The target was the 4Fe-4S Wbl-type domain-containing protein from Corynebacterium.

Target sequence: MKANSTTPAPAHTWITDAACIEDDPRDYDVDAPFLRALSEKQLDSTYAWQRITNLKCTACPVAHLCAVDALHHKDIEVFRGGLPMFSRHSRGPSLRRIIEPLLHRVAAGESVEELQTIAFGALLRYVSK

Starting minibinder sequence: LTLEGSLENVAYIAENYKGEEFERQVRQAKLFIENVGPEFLSPEAVAAILAALDRIEEERRRQ

Every structure and outcome described here came from a prediction, and none from an experiment.

The first variant changed the binder from N to Y at position 9 and from A to F at position 29, and the prediction placed it above the starting design. On helix 1, Y9 gave up the asparagine's hydrogen bond to target Q50 but packed against target T46, W49 and Q50. On helix 2, F29 reached the same tryptophan, where alanine had made no steady contact. Burying that large ring probably helped, though neither mutation could be credited alone. Both were kept.

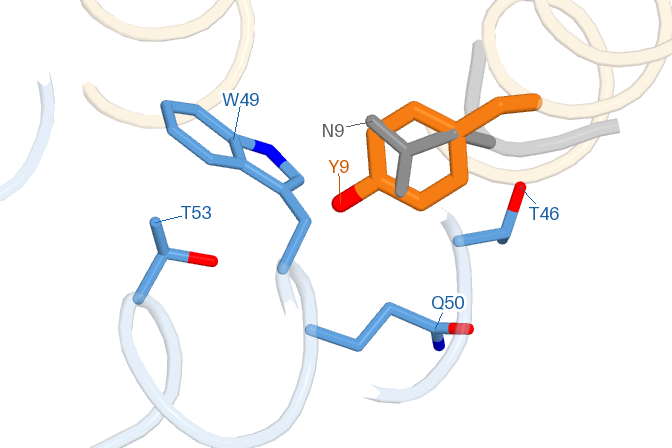
N to Y at position 9, with the old side chain gray, the new one orange, and target T46, W49, Q50 and T53 blue. Throughout, dashed lines are the polar contacts of just the one model drawn; the text goes by what most predictions agree on, which may be fewer bonds.

The binder bearing R to E at position 27 and V to L at position 36 was predicted to fall far short of the best design so far. On helix 2, R27 had formed a salt bridge with target E113, and V36 had rested on target G121. The variant had no reliable pose, so charge repulsion and crowding were only possible explanations.

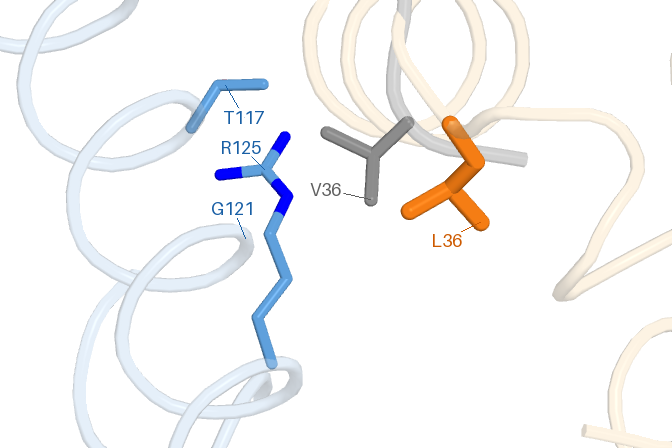
V to L at position 36, laid onto the earlier design's pose, with target T117, G121 and R125.

What L to R at position 31 produced was tighter predicted binding. The leucine, on helix 2, had lain against target E114 and T117, whereas arginine formed salt bridges with target E113 and E114. A positive charge apparently suited this acidic patch better than a hydrocarbon did, and R31 was carried forward.

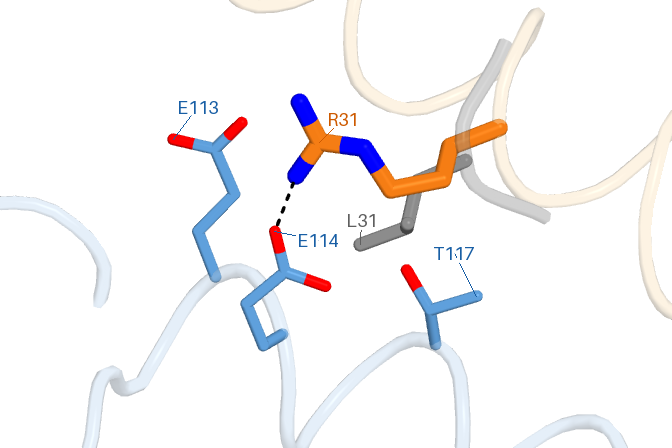
L to R at position 31, with target E113, E114 and T117.

For Q to V at position 28, computed binding was much lower. In the middle of helix 2, Q28 had packed against target W49, T53 and E113 while hydrogen bonding to the target's Q116 and E113 backbone. Valine kept the packing partners but neither bond, suggesting that the site favored glutamine's combination of shape and polarity.

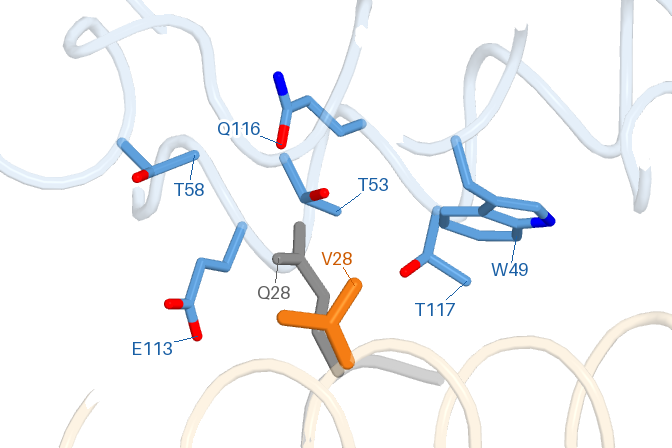
Q to V at position 28, among target W49, T53, E113 and Q116.

The expected effect of Q to V at position 28 together with F to M at position 32 was much weaker binding. V28 again lacked the hydrogen bonds. A turn along the helix, M32 kept the phenylalanine's contacts with target W49 and F120 but lost T117 and L124. Since valine alone had been so costly, the methionine's share was unclear.

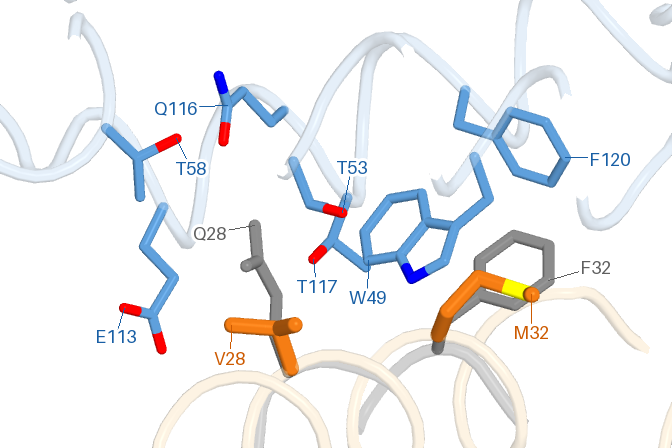
Q to V at position 28 and F to M at position 32, with target W49, Q116, T117 and F120.

The model suggested that R to E at position 27, by itself, left affinity far lower than before. The salt bridge to target E113 disappeared, and the binder's glutamate found no steady partner. Placing an acid beside an acidic patch was the likely cause, and could have sufficed to sink the earlier pairing with L36.

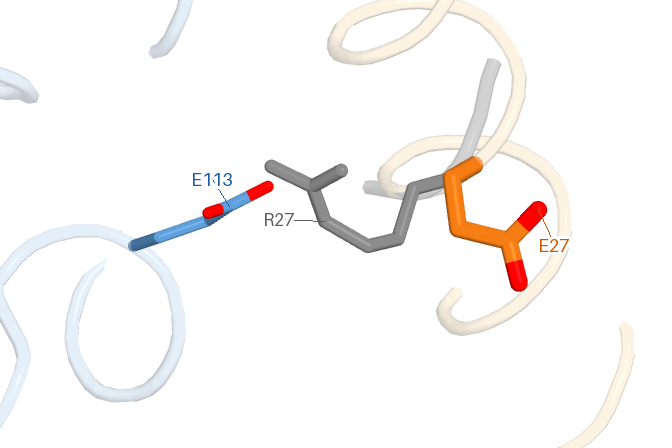
R to E at position 27, beside target E113.

Prediction placed Y to W at position 12, combined with Q to M at position 28, below the best design so far. On helix 1, W12 still lay against target Q50 but lacked the tyrosine's hydrogen bond to it. M28 added contact with target T58 while forfeiting the glutamine's hydrogen bonds. Either polar loss could have mattered.

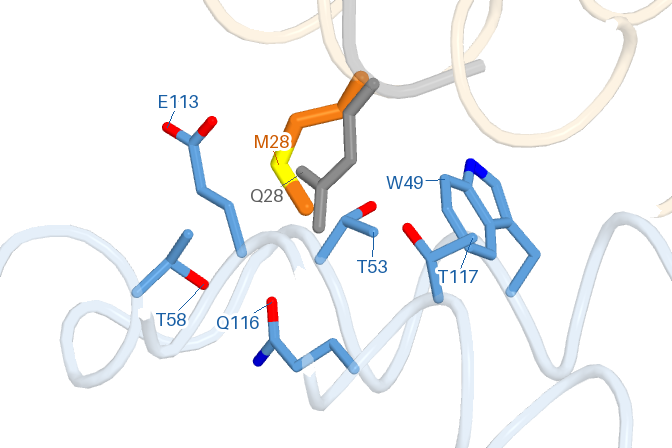
Q to M at position 28, with target W49, T53, T58, E113 and Q116.

The binder bearing R to F at position 31 underperformed the best design so far in the prediction. The ring settled on target T117, and the salt bridges to target E113 and E114 were gone. As with the original leucine, nonpolar packing seemed worth less here than complementary charge.

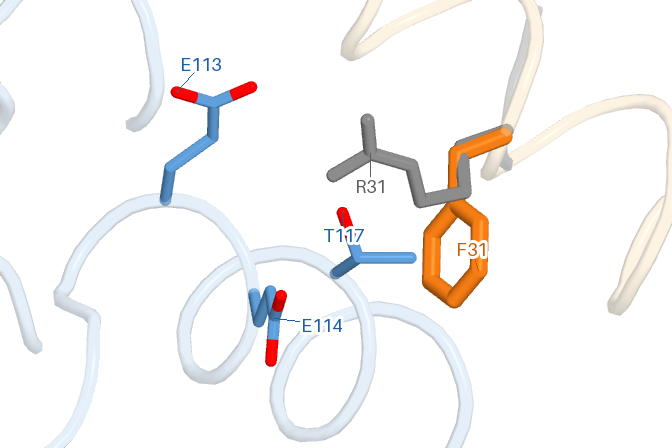
R to F at position 31, with target E113, E114 and T117.

Together, Q to T at position 25 and F to E at position 40 produced far weaker modelled binding. Both sat on helix 2. The shorter threonine lost the glutamine's hydrogen bonds to the side chain and backbone of target T53. Binder F40 had covered target L124 and R125; the glutamate still touched that leucine and hydrogen bonded to target S128, but sat near the target's own E40. Lost bonds and like charges may both have contributed.

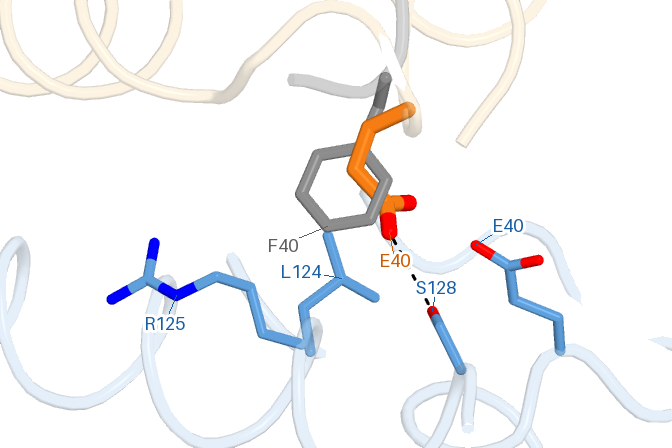
F to E at binder position 40, with target E40, L124, R125 and S128.

For L to Y at position 1 with R to Q at position 27, predicted binding was much lower. At the binder's N terminus, Y1 exchanged a backbone hydrogen bond to target S45 for packing against target F120 and L124. Q27 lost the salt bridge to target E113, and although binder R24 picked one up, it apparently did not compensate. The two mutations' effects could not be separated.

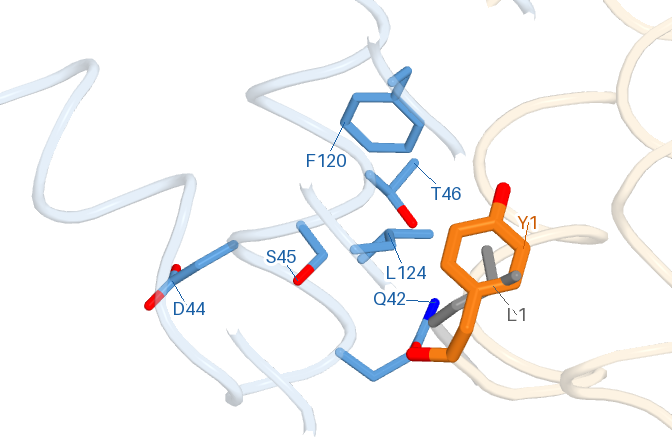
L to Y at position 1, with target D44, S45, F120 and L124.

The expected effect of Y to N at position 9 with Q to Y at position 28 was a large loss of binding. N9 touched target W49 but no longer T46 or Q50. Y28 kept the hydrogen bond to target Q116 and lost the one to the target's E113 backbone. Retaining the former was evidently not enough to rescue this pair.

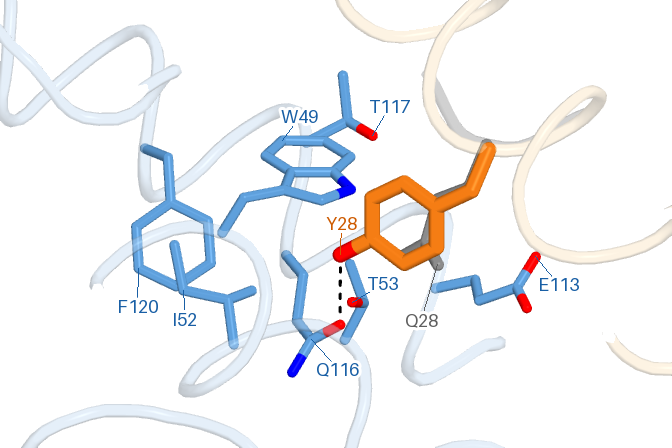
Q to Y at position 28, among target W49, T53, E113 and Q116.

The model suggested that E to Y at position 39 left affinity lower than before. Near the end of helix 2, tyrosine still leaned on target R125 but could not replace the glutamate's salt bridge. That charge pair probably outweighed the contact binder F40 gained with target S128.

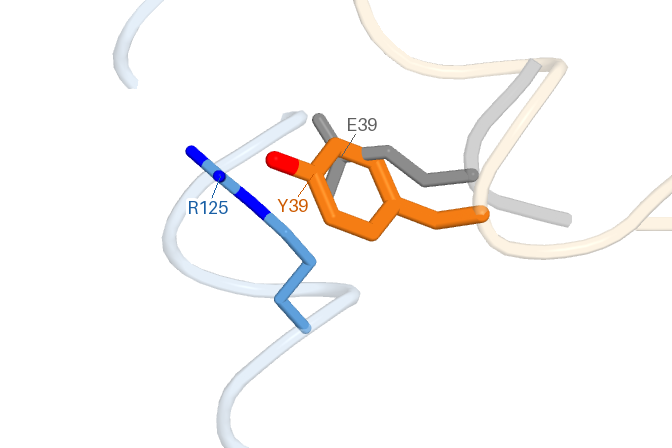
E to Y at position 39, beside target R125.

A variant with S to A at position 6, Q to V at position 28 and F to M at position 32 was predicted to rank far below the best design so far. Binder position 6, on helix 1, only grazed target T46 with either residue. V28 lacked the glutamine's hydrogen bonds and its contact with target T53, M32 covered less of the target, and binder R31 lost its bridge to target E114. Given its effect alone, valine was the main suspect.

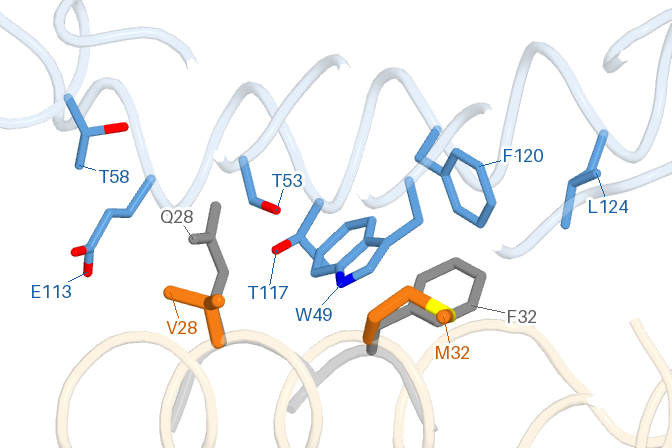
Q to V at position 28 and F to M at position 32, with target W49, T53, E113, F120 and L124.

The binder bearing Q to S at position 28 was predicted to perform far worse than the best design so far. Serine hydrogen bonded to target E113 but lost the glutamine's packing and its bond to target Q116. Polarity without reach seemed insufficient.

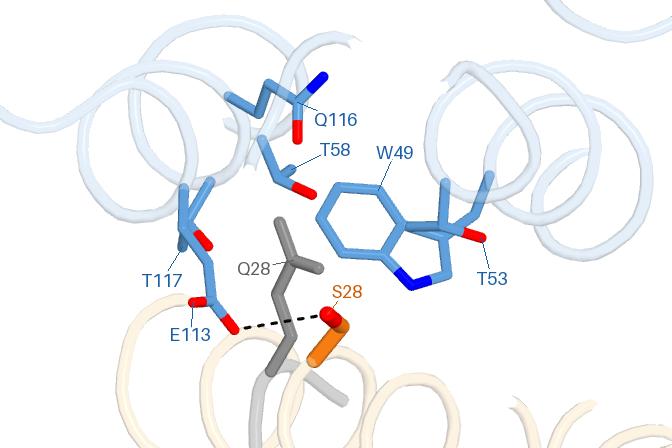
Q to S at position 28, with target W49, T53, E113 and Q116.

Combining S to A at position 6, F to M at position 32 and A to E at position 45 produced tighter predicted binding. A6 merely brushed target T46, and binder E45, on helix 3, made no lasting contact. M32 packed against target W49, T117 and F120 but lost L124. These contacts did not explain the gain, and no mutation was tested alone. All three were carried forward.

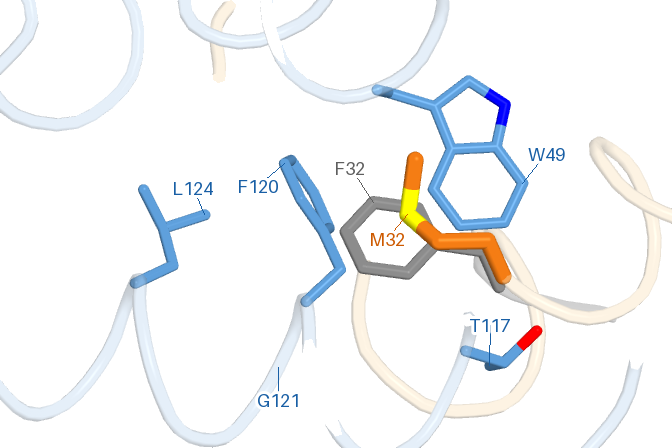
F to M at position 32, with target W49, T117, F120 and L124.

For L to I at position 1, computed binding held about steady. Both residues touched target L124 and made backbone hydrogen bonds to target E40 and S45, which presumably depended little on side-chain branching. Leucine stayed.

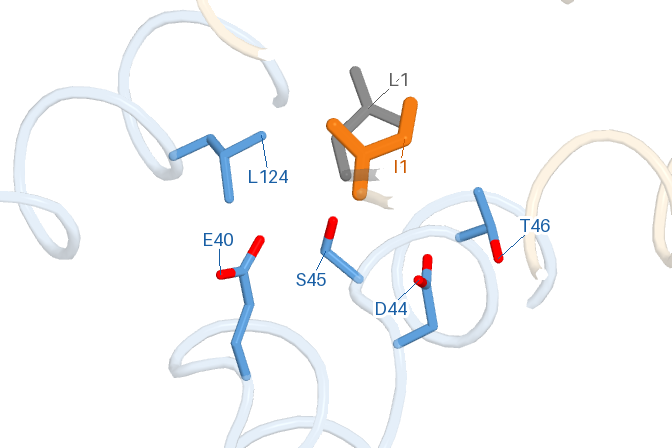
L to I at position 1, with target E40, S45 and L124.

The expected effect of F to D at position 40 was much weaker binding. The variant could not be placed on the target with confidence, leaving its contacts unknown. Phenylalanine had lain across target L124 and R125, and a short carboxylate was probably a poor match for their aliphatic surfaces.

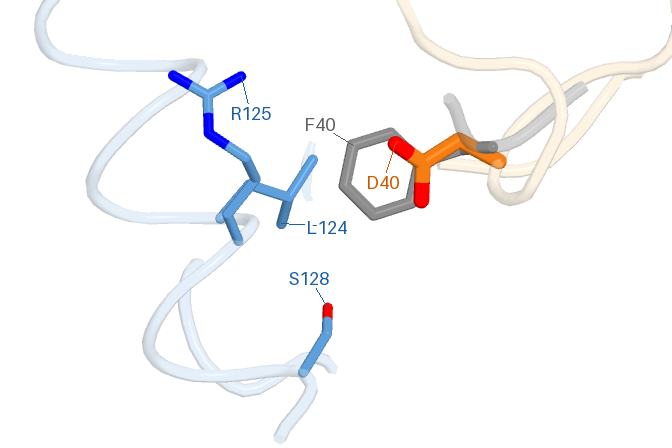
F to D at position 40, laid onto the earlier design's pose, with target L124, R125 and S128.

The model suggested that Q to R at position 28, M to Y at position 32 and E to D at position 39 left affinity far lower. R28 hydrogen bonded to the target's Q116 and E113 backbone but no longer touched target W49. Y32 lost target T117, while D39 preserved the salt bridge to target R125. With those polar links present, poorer fit of the bulkier residues was plausible but unproven.

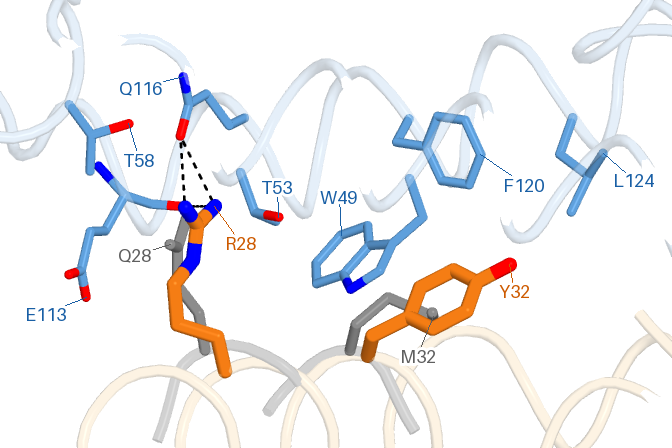
Q to R at position 28 and M to Y at position 32, with target W49, E113, Q116 and F120.

Prediction placed Q to Y at position 28 with F to A at position 29 far below the best design so far. Y28 kept the hydrogen bond to target Q116 but left target W49. A29 still touched that tryptophan, with far less side chain to offer, and lost target T46. Either mutation may have loosened the packing there.

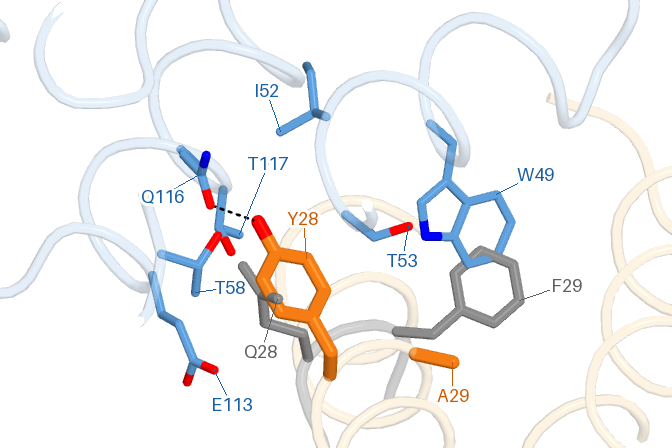
Q to Y at position 28 and F to A at position 29, with target W49, T53, T58, E113 and Q116.

The best design overall carried A6, Y9, F29, R31, M32 and E45. It was predicted to be far better than the start, and its interface was modelled with confidence.

Final sequence: LTLEGALEYVAYIAENYKGEEFERQVRQFKRMIENVGPEFLSPEEVAAILAALDRIEEERRRQ

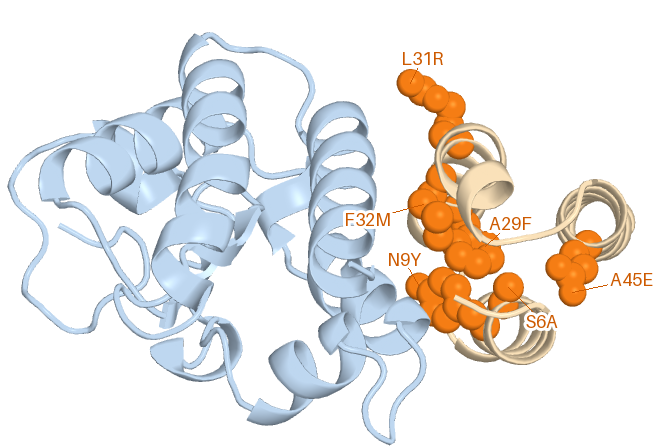
The final complex, with the target pale blue, the binder pale orange, and side chains that differ from the start as orange spheres.

The predictions favored a binder that met this target mainly through helix 2. Glutamine at position 28 appeared central, combining packing with hydrogen bonding; every variant that replaced it fared worse, whether the substitute was small, nonpolar or bulky. Charge matching was also favored, with arginines at 27 and 31 facing target E113 and E114, and glutamate at 39 facing target R125.

Around target W49, the favored design placed aromatic rings at binder positions 9 and 29 and methionine at 32, though these were only judged alongside other mutations. The same caution applied to keeping binder Y12 and Q25 for hydrogen bonds to target Q50 and T53. Phenylalanine was preferred at 40, against target L124 and R125, while position 1 accepted leucine or isoleucine. The predictions argued against acids at 27 or 40, and against trading the salt bridges at 31 or 39 for aromatic packing.